The target is the alternate-type signal peptide domain-containing protein.

Target sequence: MNKLVKGSIAGAAGIALLLGGAGTLATWNSAVTVAAPGSISAGTLDIVATTGAADGWKLGSAATVASPAGFKIVPGDTVTYTKTFNVTATGDNLSAGIALGTLAIAPANSATAVDTALAAALTKSAAFTVNGVTATSISPAVGTQPVVVTVTITYPKSTTAGAENTSKLGAVSLSNFSVTLTQN

Starting minibinder sequence: SNELLLEMEDVKIAIPQTKELIKMNEAKLAKTEAELNREMTKENIATKKAGLKFLQKWLAEKEAQ

Backbone model:
Amino acid sequence: MNKLVKGSIAGAAGIALLLGGAGTLATWNSAVTVAAPGSISAGTLDIVATTGAADGWKLGSAATVASPAGFKIVPGDTVTYTKTFNVTATGDNLSAGIALGTLAIAPANSATAVDTALAAALTKSAAFTVNGVTATSISPAVGTQPVVVTVTITYPKSTTAGAENTSKLGAVSLSNFSVTLTQN
Amino acid sequence: SNELLLEMEDVKIAIPQTKELIKMNEAKLAKTEAELNREMTKENIATKKAGLKFLQKWLAEKEAQ
Repeated sequence: MNKLVKGSIAGAAGIALLLGGAGTLATWNSAVTVAAPGSISAGTLDIVATTGAADGWKLGSAATVASPAGFKIVPGDTVTYTKTFNVTATGDNLSAGIALGTLAIAPANSATAVDTALAAALTKSAAFTVNGVTATSISPAVGTQPVVVTVTITYPKSTTAGAENTSKLGAVSLSNFSVTLTQN
Repeated sequence: SNELLLEMEDVKIAIPQTKELIKMNEAKLAKTEAELNREMTKENIATKKAGLKFLQKWLAEKEAQ
């Protein structure tokens, strides 16, 4: 494991985010047994973080930035995080599901009531694309397949006046998370 | 700064809205087949339930003063 960056940030006032942990996963299977002639090999399943052109954070339709620190969100806003991975999947009948580990949204300051209210108000969801096509699973292919994860955090807007007043001006922190491939 | 405080009228409105968001996410969880969003929906529900408990406790304490 190469965590390498000691620049990990515990929650600063406002929004604090550690981005160094967008996930790298160990494969659950592989064993290669070679017998000549007629060898049969175990398949592989591996995922490695990489750099994609769309990687980063966005508030609404604004430009992509490296960190959500400084975002000022209002009801109706959407924040997205995009991260690209390279997946290698071999095995004639291999199929693997894609899952995210825990992504926690916590009040930036647990003593601040508006931060707790904002953490409760935010809703998150995610989607994957594999080779540019929306998917939830990996099939075998020659070479690497780019997988793009998009995490969406929505600050819902109610038609009820005042519904978001408890959470306005709050701040939250986001945990690191991982991406997991699990053979079906 | 920790100068931002809750107001009772806002909390009374936020409680039923938080319950509605929980209900919406529980309905989504029941329909979600993809593992990707199942875990995130469970986390949305858990976070909203924690926030609801906080708001309800806060309101009860203020009403008892």

All structures and binding effects described here come from computation, not from experiment.

The first candidate carries N44->D in the binder's second helix. The starting design cannot be placed reliably on the target, so what N44 touches is unknown. Computed binding goes down. The swap turns a neutral amide into a negative charge, but the variant has no dependable pose either, and no contact explains the loss.

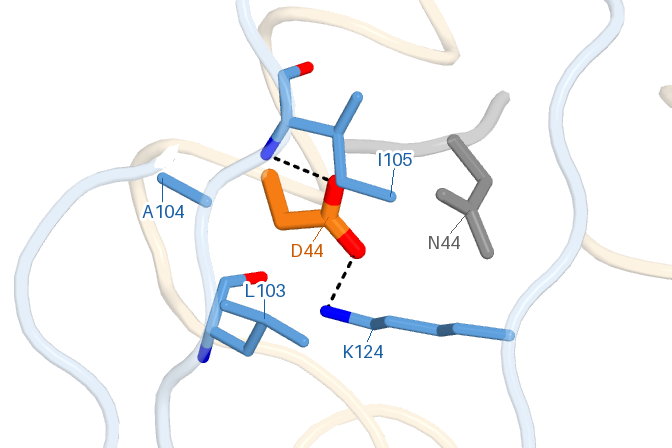
N44->D near target L103, A104, I105 and K124, with the old binder overlaid on the new pose, the old side chain gray, the new one orange and target residues blue. The close-ups each come from a single predicted structure, whose polar contacts are dashed; the description keeps to bonds found in a majority of the models.

M40->W, again made on the starting design, replaces a flexible side chain in the second helix with a large aromatic one. The predicted effect is negative. The binder's placement remains uncertain, leaving no basis for saying what the ring meets.

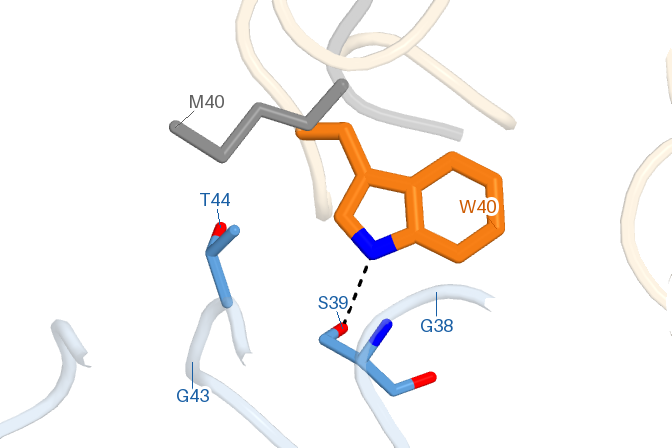
M40->W with target G38, S39, G43 and T44, the old binder overlaid on the new pose.

N37->S/E43->H/T47->F shortens a polar residue, removes an acid and adds a phenyl ring, all along the second helix. This candidate is inferior by the score. With no trustworthy interface, the drop cannot be assigned to any one swap.

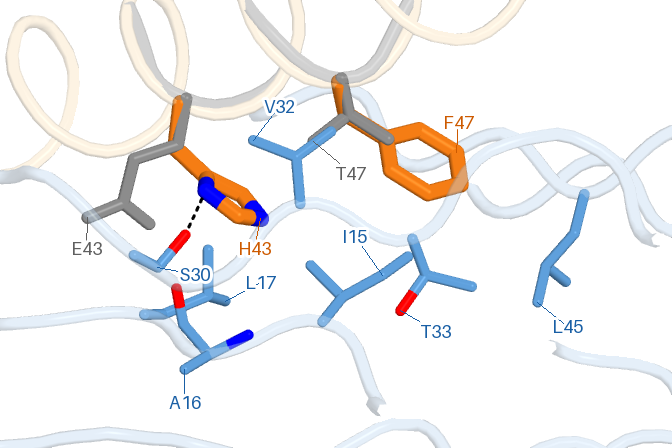
Overlay of E43->H/T47->F near target I15, L17, V32 and L45.

D10->E/Q17->K/F54->V lengthens an acid and adds a positive charge in the first helix, while shrinking a hydrophobic residue in the second. Predicted affinity is essentially unchanged. The pose is still unresolved, and the starting design remains the running best.

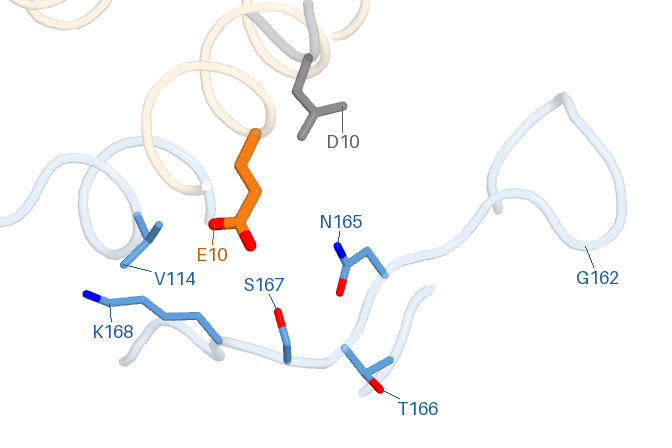
D10->E beside target V114, G162, N165 and T166.

A34->L/E35->D/N44->T enlarges a residue in the binder's connecting loop and alters two polar residues in the second helix. The combination is predicted to diminish binding. Aspartate and threonine are relatively poor helix formers, which might contribute, but there are no reliable contacts to consult.

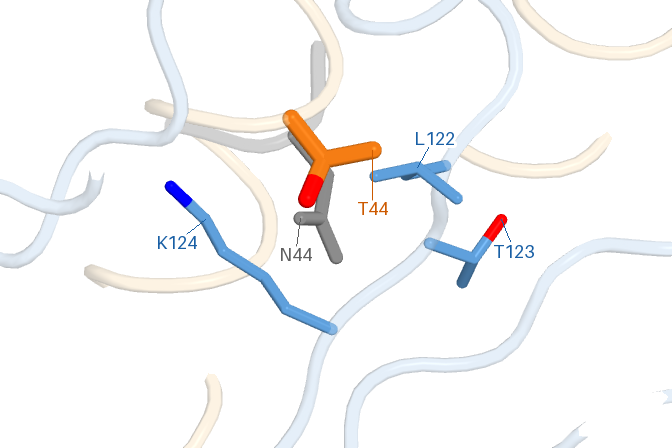
N44->T beside target L122, T123 and K124.

L6->A/E39->D/E43->F trims a leucine in the first helix, shortens one acid in the second and makes another aromatic. Predicted affinity falls. The model again settles on no clear binding mode, so the cause stays open.

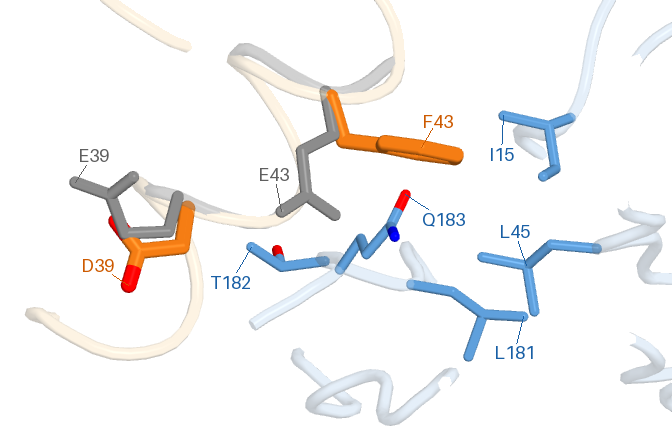
Overlay of E39->D/E43->F near target I15, L45, L181 and Q183.

D10->N/V11->T/I13->V makes conservative swaps along the first helix, removing a charge, adding a hydroxyl and shortening a branched side chain. Computed binding goes down relative to the starting design. None of the new residues can be assigned a target partner with confidence.

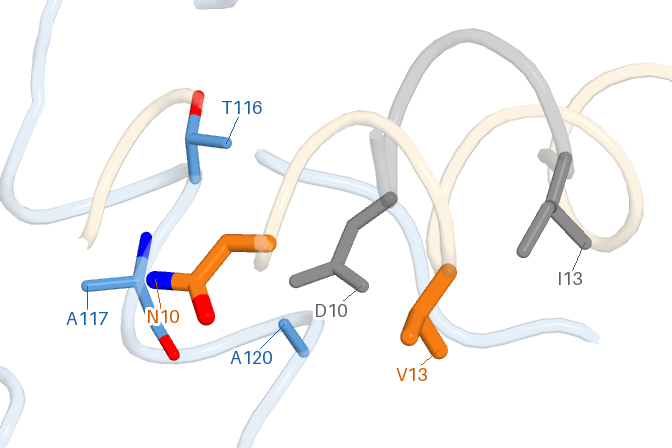
Overlay of D10->N/I13->V near target T116, A117 and A120.

L21->F exchanges an aliphatic side chain in the first helix for an aromatic one. The predicted effect is negative, and the uncertain pose offers no explanation. The starting design is kept.

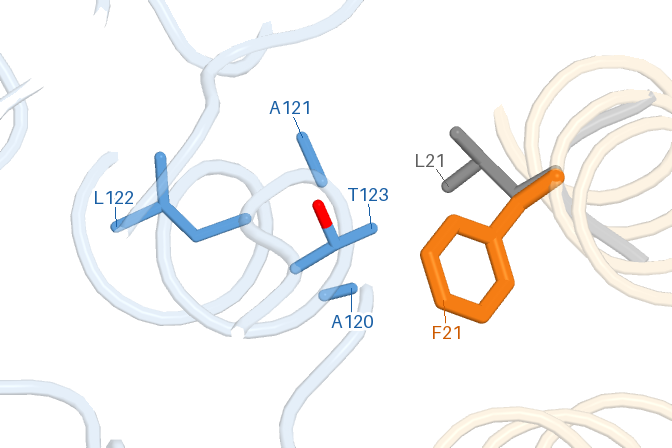
Overlay of L21->F near target A120, A121, L122 and T123.

D10->L/L36->V/K48->A removes a charge from each helix and shortens a hydrophobic residue near the loop, all at positions with no known partners. Predicted affinity rises sharply, and this candidate becomes the running best. The binder now has a defined pose: L10 lies against target N165, T166 and L169, V36 meets target F128, and A48 just grazes target A120. Leucine plausibly suits its patch because it can be buried without the cost of stripping water from an acid. The swaps arrive together, however, so none can take the credit alone.

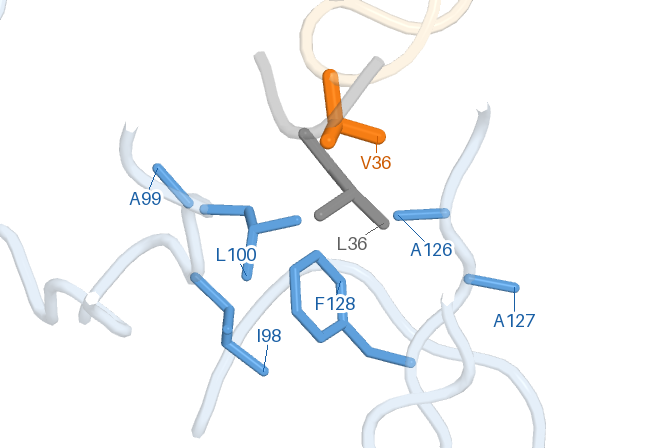
L36->V beside target I98, L100, A126 and F128.

E7->D/E43->D/F54->K is made on this new running best. Binder E7 only brushes target V114, whereas E43 rests against target T102 and K124, hydrogen-bonding to the former and forming a salt bridge with the latter. F54 covers target A113 and T116. Computed binding goes down steeply, and the pose is no longer reliable. The shorter D43 may fail to reach its partners, and lysine may be a poor match for the small, uncharged residues beneath position 54.

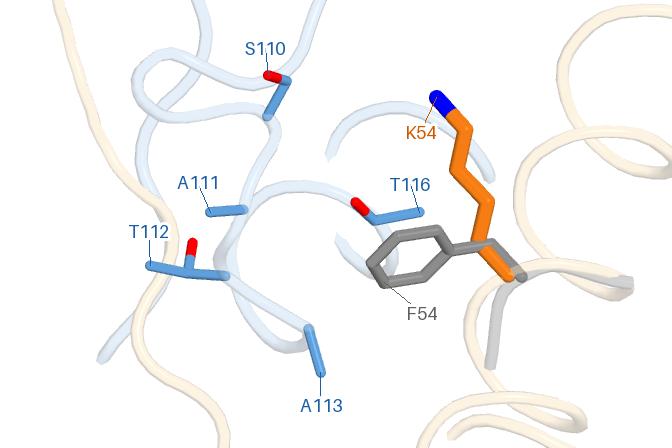
F54->K near target S110, T112, A113 and T116, the variant overlaid on the earlier pose.

I13->L/A14->L/A48->W reshapes one side chain and enlarges two. In the running best, I13 sits against target G162 and T166, A14 makes glancing contact with target A117 and T166, and A48 skims target A120. The candidate is far inferior by the score and loses its defined placement. One possible reading is that the alanines face spaces that cannot accommodate a branched leucine or a rigid tryptophan.

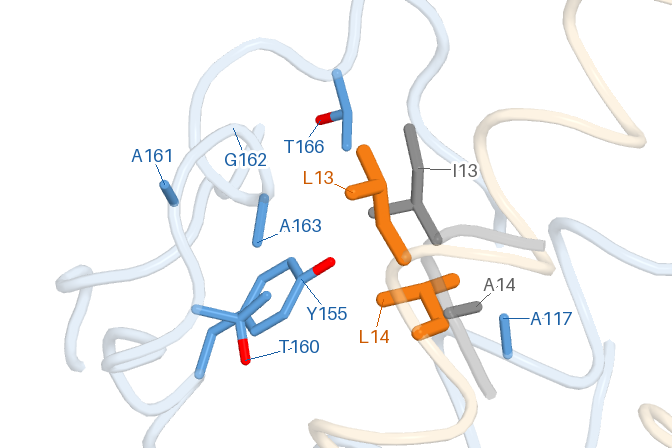
I13->L/A14->L beside target A117, Y155, G162 and T166.

L21->F is now tested alone in a background where L21 contacts target A121 and P156. Predicted affinity falls. The binder adopts a different pose, in which F21 has no lasting contact with the target. The ring may not fit the earlier arrangement in this background, although the contacts do not show why.

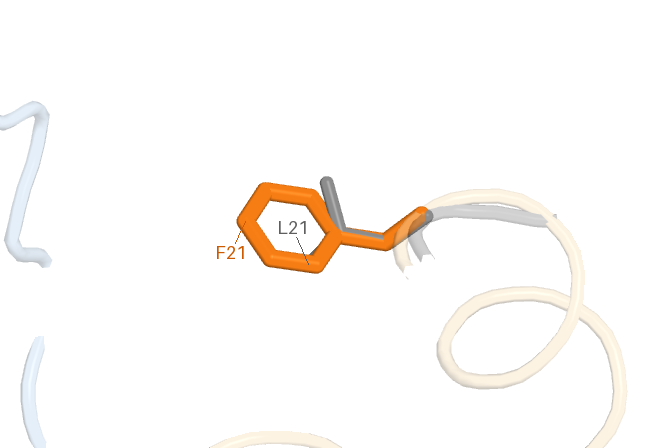
Overlay of L21->F, with no target residue near enough to be drawn.

M40->W is also revisited, with M40 lying against target L100, K124, S125 and A126. The swap is predicted to boost binding greatly and is carried forward. W40 keeps those partners, extends to target L103, V151 and F177, and hydrogen-bonds to the backbone of target G101. Nearby, binder E43 gains a hydrogen bond to the target's L103 backbone, and N44 gains one to target K124. The indole probably fills a hydrophobic pocket more completely than methionine while supplying an NH donor. Since the same swap is unfavorable in the starting design, its benefit seems to depend on the rest of the binder holding it at this site.

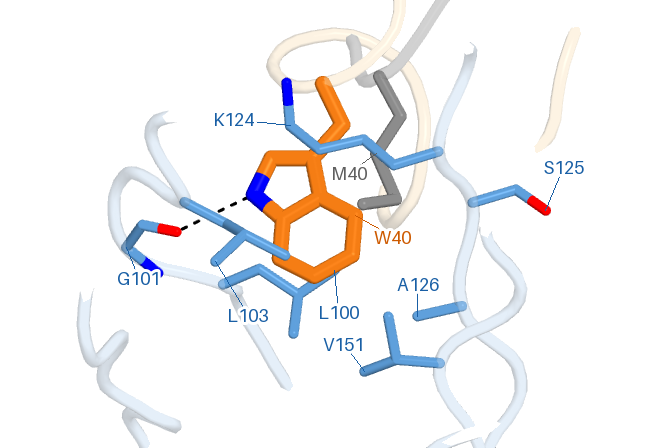
M40->W among target L100, G101, L103, K124, A126 and V151.

V36->I/W40->F/N44->D alters that pocket residue and its neighbors on the same helix face. V36 touches target L100, F128 and T136, while N44 lies against target T123 and hydrogen-bonds to both the backbone and side chain of K124. The predicted effect is negative. I36 retains only L100, and F40 loses V151, F177 and the bond to G101, although D44 forms a salt bridge with K124 and the first helix gains some packing. The smaller ring, which has no donor, is the likeliest cause, but it is not tested alone.

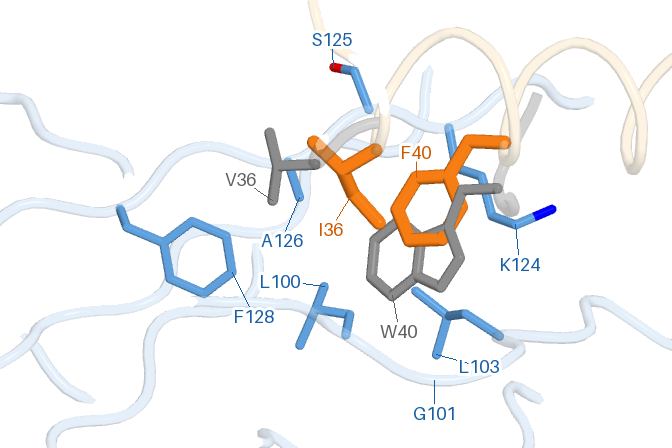
V36->I/W40->F beside target L100, G101, L103, A126 and F128.

L21->F/A34->D/V36->I starts from the same running best, where L21 touches target A121, loop residue A34 has no stable partner, and V36 meets target L100, F128 and T136. Computed binding stays about level, so the swaps are not kept. F21 spreads over target A121, Y155, P156 and S158, I36 trades T136 for A99, and D34 remains unengaged. Target S158 loses its hydrogen bond with binder Q17 and gains one with E20. Broader contact at position 21 thus brings no net predicted gain in this combination.

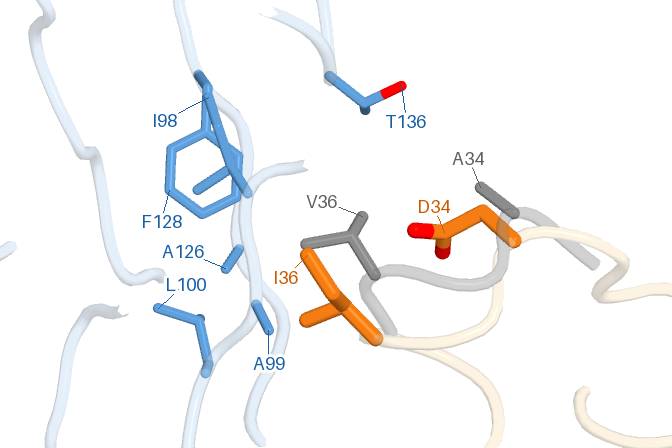
A34->D/V36->I with target A99, L100, F128 and T136.

L21->F/N44->D/A48->K combines two earlier swaps with a return to the original lysine. Beforehand, L21 contacts target A121, N44 engages target T123 and K124, and A48 scarcely reaches target A120. The candidate is superior by the score and becomes the running best. F21 lies against target A121, P156 and S158, and D44 forms a salt bridge with K124 while keeping the backbone bond. K48 hydrogen-bonds to target T123 and to the backbone of A120, A121 and L122. Elsewhere, binder E7 and I13 gain contacts, while Q17 and F54 lose some.

Lysine probably suits this spot because its amine can reach exposed carbonyls at the end of a target helix. The other two swaps have brought no gain in earlier candidates, which points toward K48 without isolating it. It also suggests that removing this lysine was not what drove the earlier improvement.

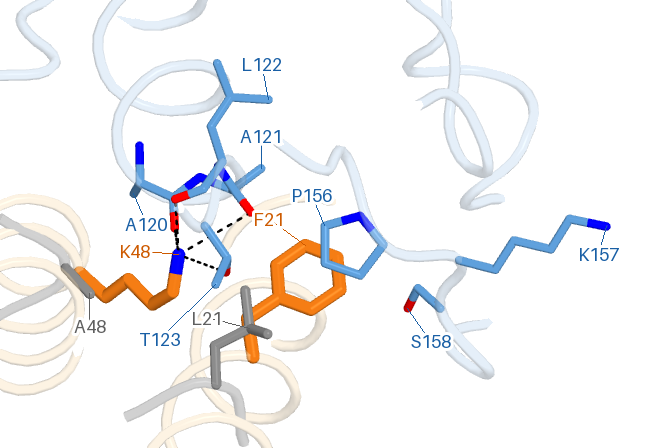
L21->F/A48->K beside target A120, A121, L122, T123, P156 and S158.

F54->T puts a small polar residue in place of the ring that rests on target A113 and T116. Predicted affinity hardly moves, and the running best keeps F54. T54 touches only T116, and binder L10 loses contact with target T166. An aromatic ring appears dispensable at this position.

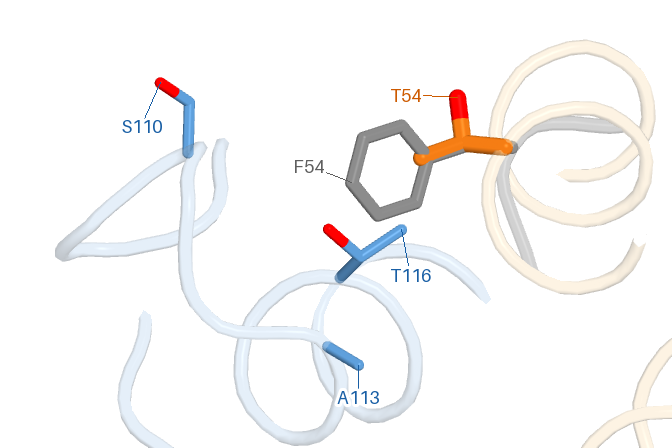
F54->T beside target S110, A113 and T116.

Q17->H/F21->Y/E43->I changes both helices. Q17 contacts target S158, F21 lies against target A121, P156 and S158, and E43 holds hydrogen bonds to target T102 and the L103 backbone as well as the K124 salt bridge. Computed binding goes down by a wide margin. H17 and Y21 form hydrogen bonds to the backbone of target T160 and P156, respectively, but I43 merely touches T102, and binder E7 loses its bond to target A113. Loss of the glutamate's polar network is the most plausible cause, though the other swaps may share the responsibility.

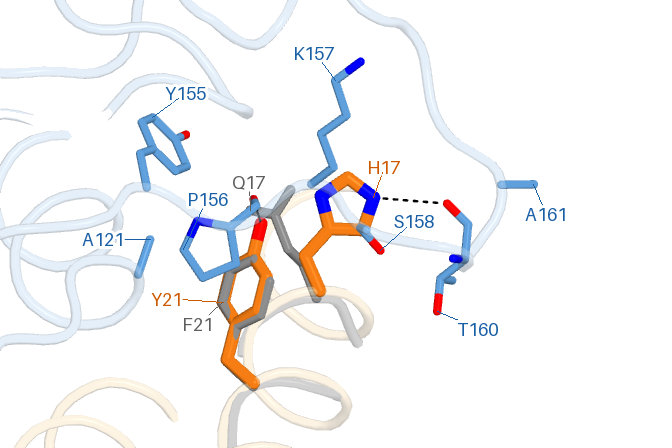
Q17->H/F21->Y beside target A121, P156, S158 and T160.

The best design overall differs from the start by D10->L/L21->F/L36->V/M40->W/N44->D. It is far superior by the score, and its interface is predicted with confidence.

Final sequence: SNELLLEMELVKIAIPQTKEFIKMNEAKLAKTEAEVNREWTKEDIATKKAGLKFLQKWLAEKEAQ

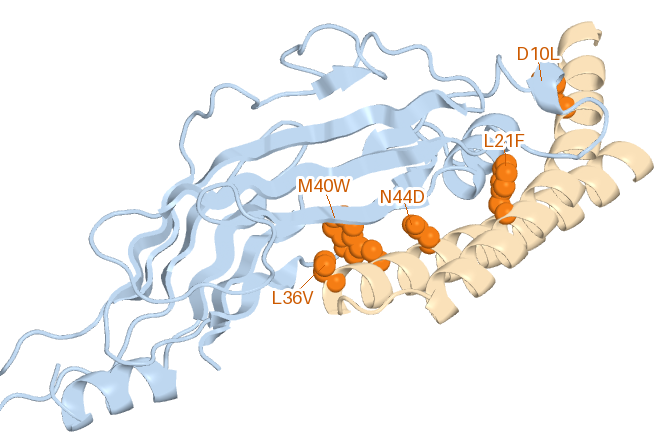
The whole final complex, with the target pale blue, the binder pale orange and the side chains that differ from the start as orange spheres.

The predictions favor a binder that pairs a hydrophobic anchor with polar side chains of the right reach. The clearest preference, once the binder is seated, is tryptophan at position 40, which contacts target L100, L103, V151 and F177 and bonds to the G101 backbone. Beside it, valine at 36 covers target L100 and F128, glutamate at 43 and aspartate at 44 pair with target K124, and lysine at 48 meets the target backbone from A120 to L122. On the first helix, the favored design has leucine at 10 and isoleucine at 13 against the target surface around T166, E20 bonding to target S158 through T160, and a hydrophobic residue at 21. Support for these other positions comes from combined swaps or modelled contacts and is less direct.

The predictions argue against shortening or removing the acid at 43, shrinking the ring at 40 and placing bulky hydrophobic residues at 14 and 48, although each was tested alongside other swaps. Phenylalanine at 21 and aspartate at 44 appear to depend on their background, while position 54 accepts threonine with little predicted change.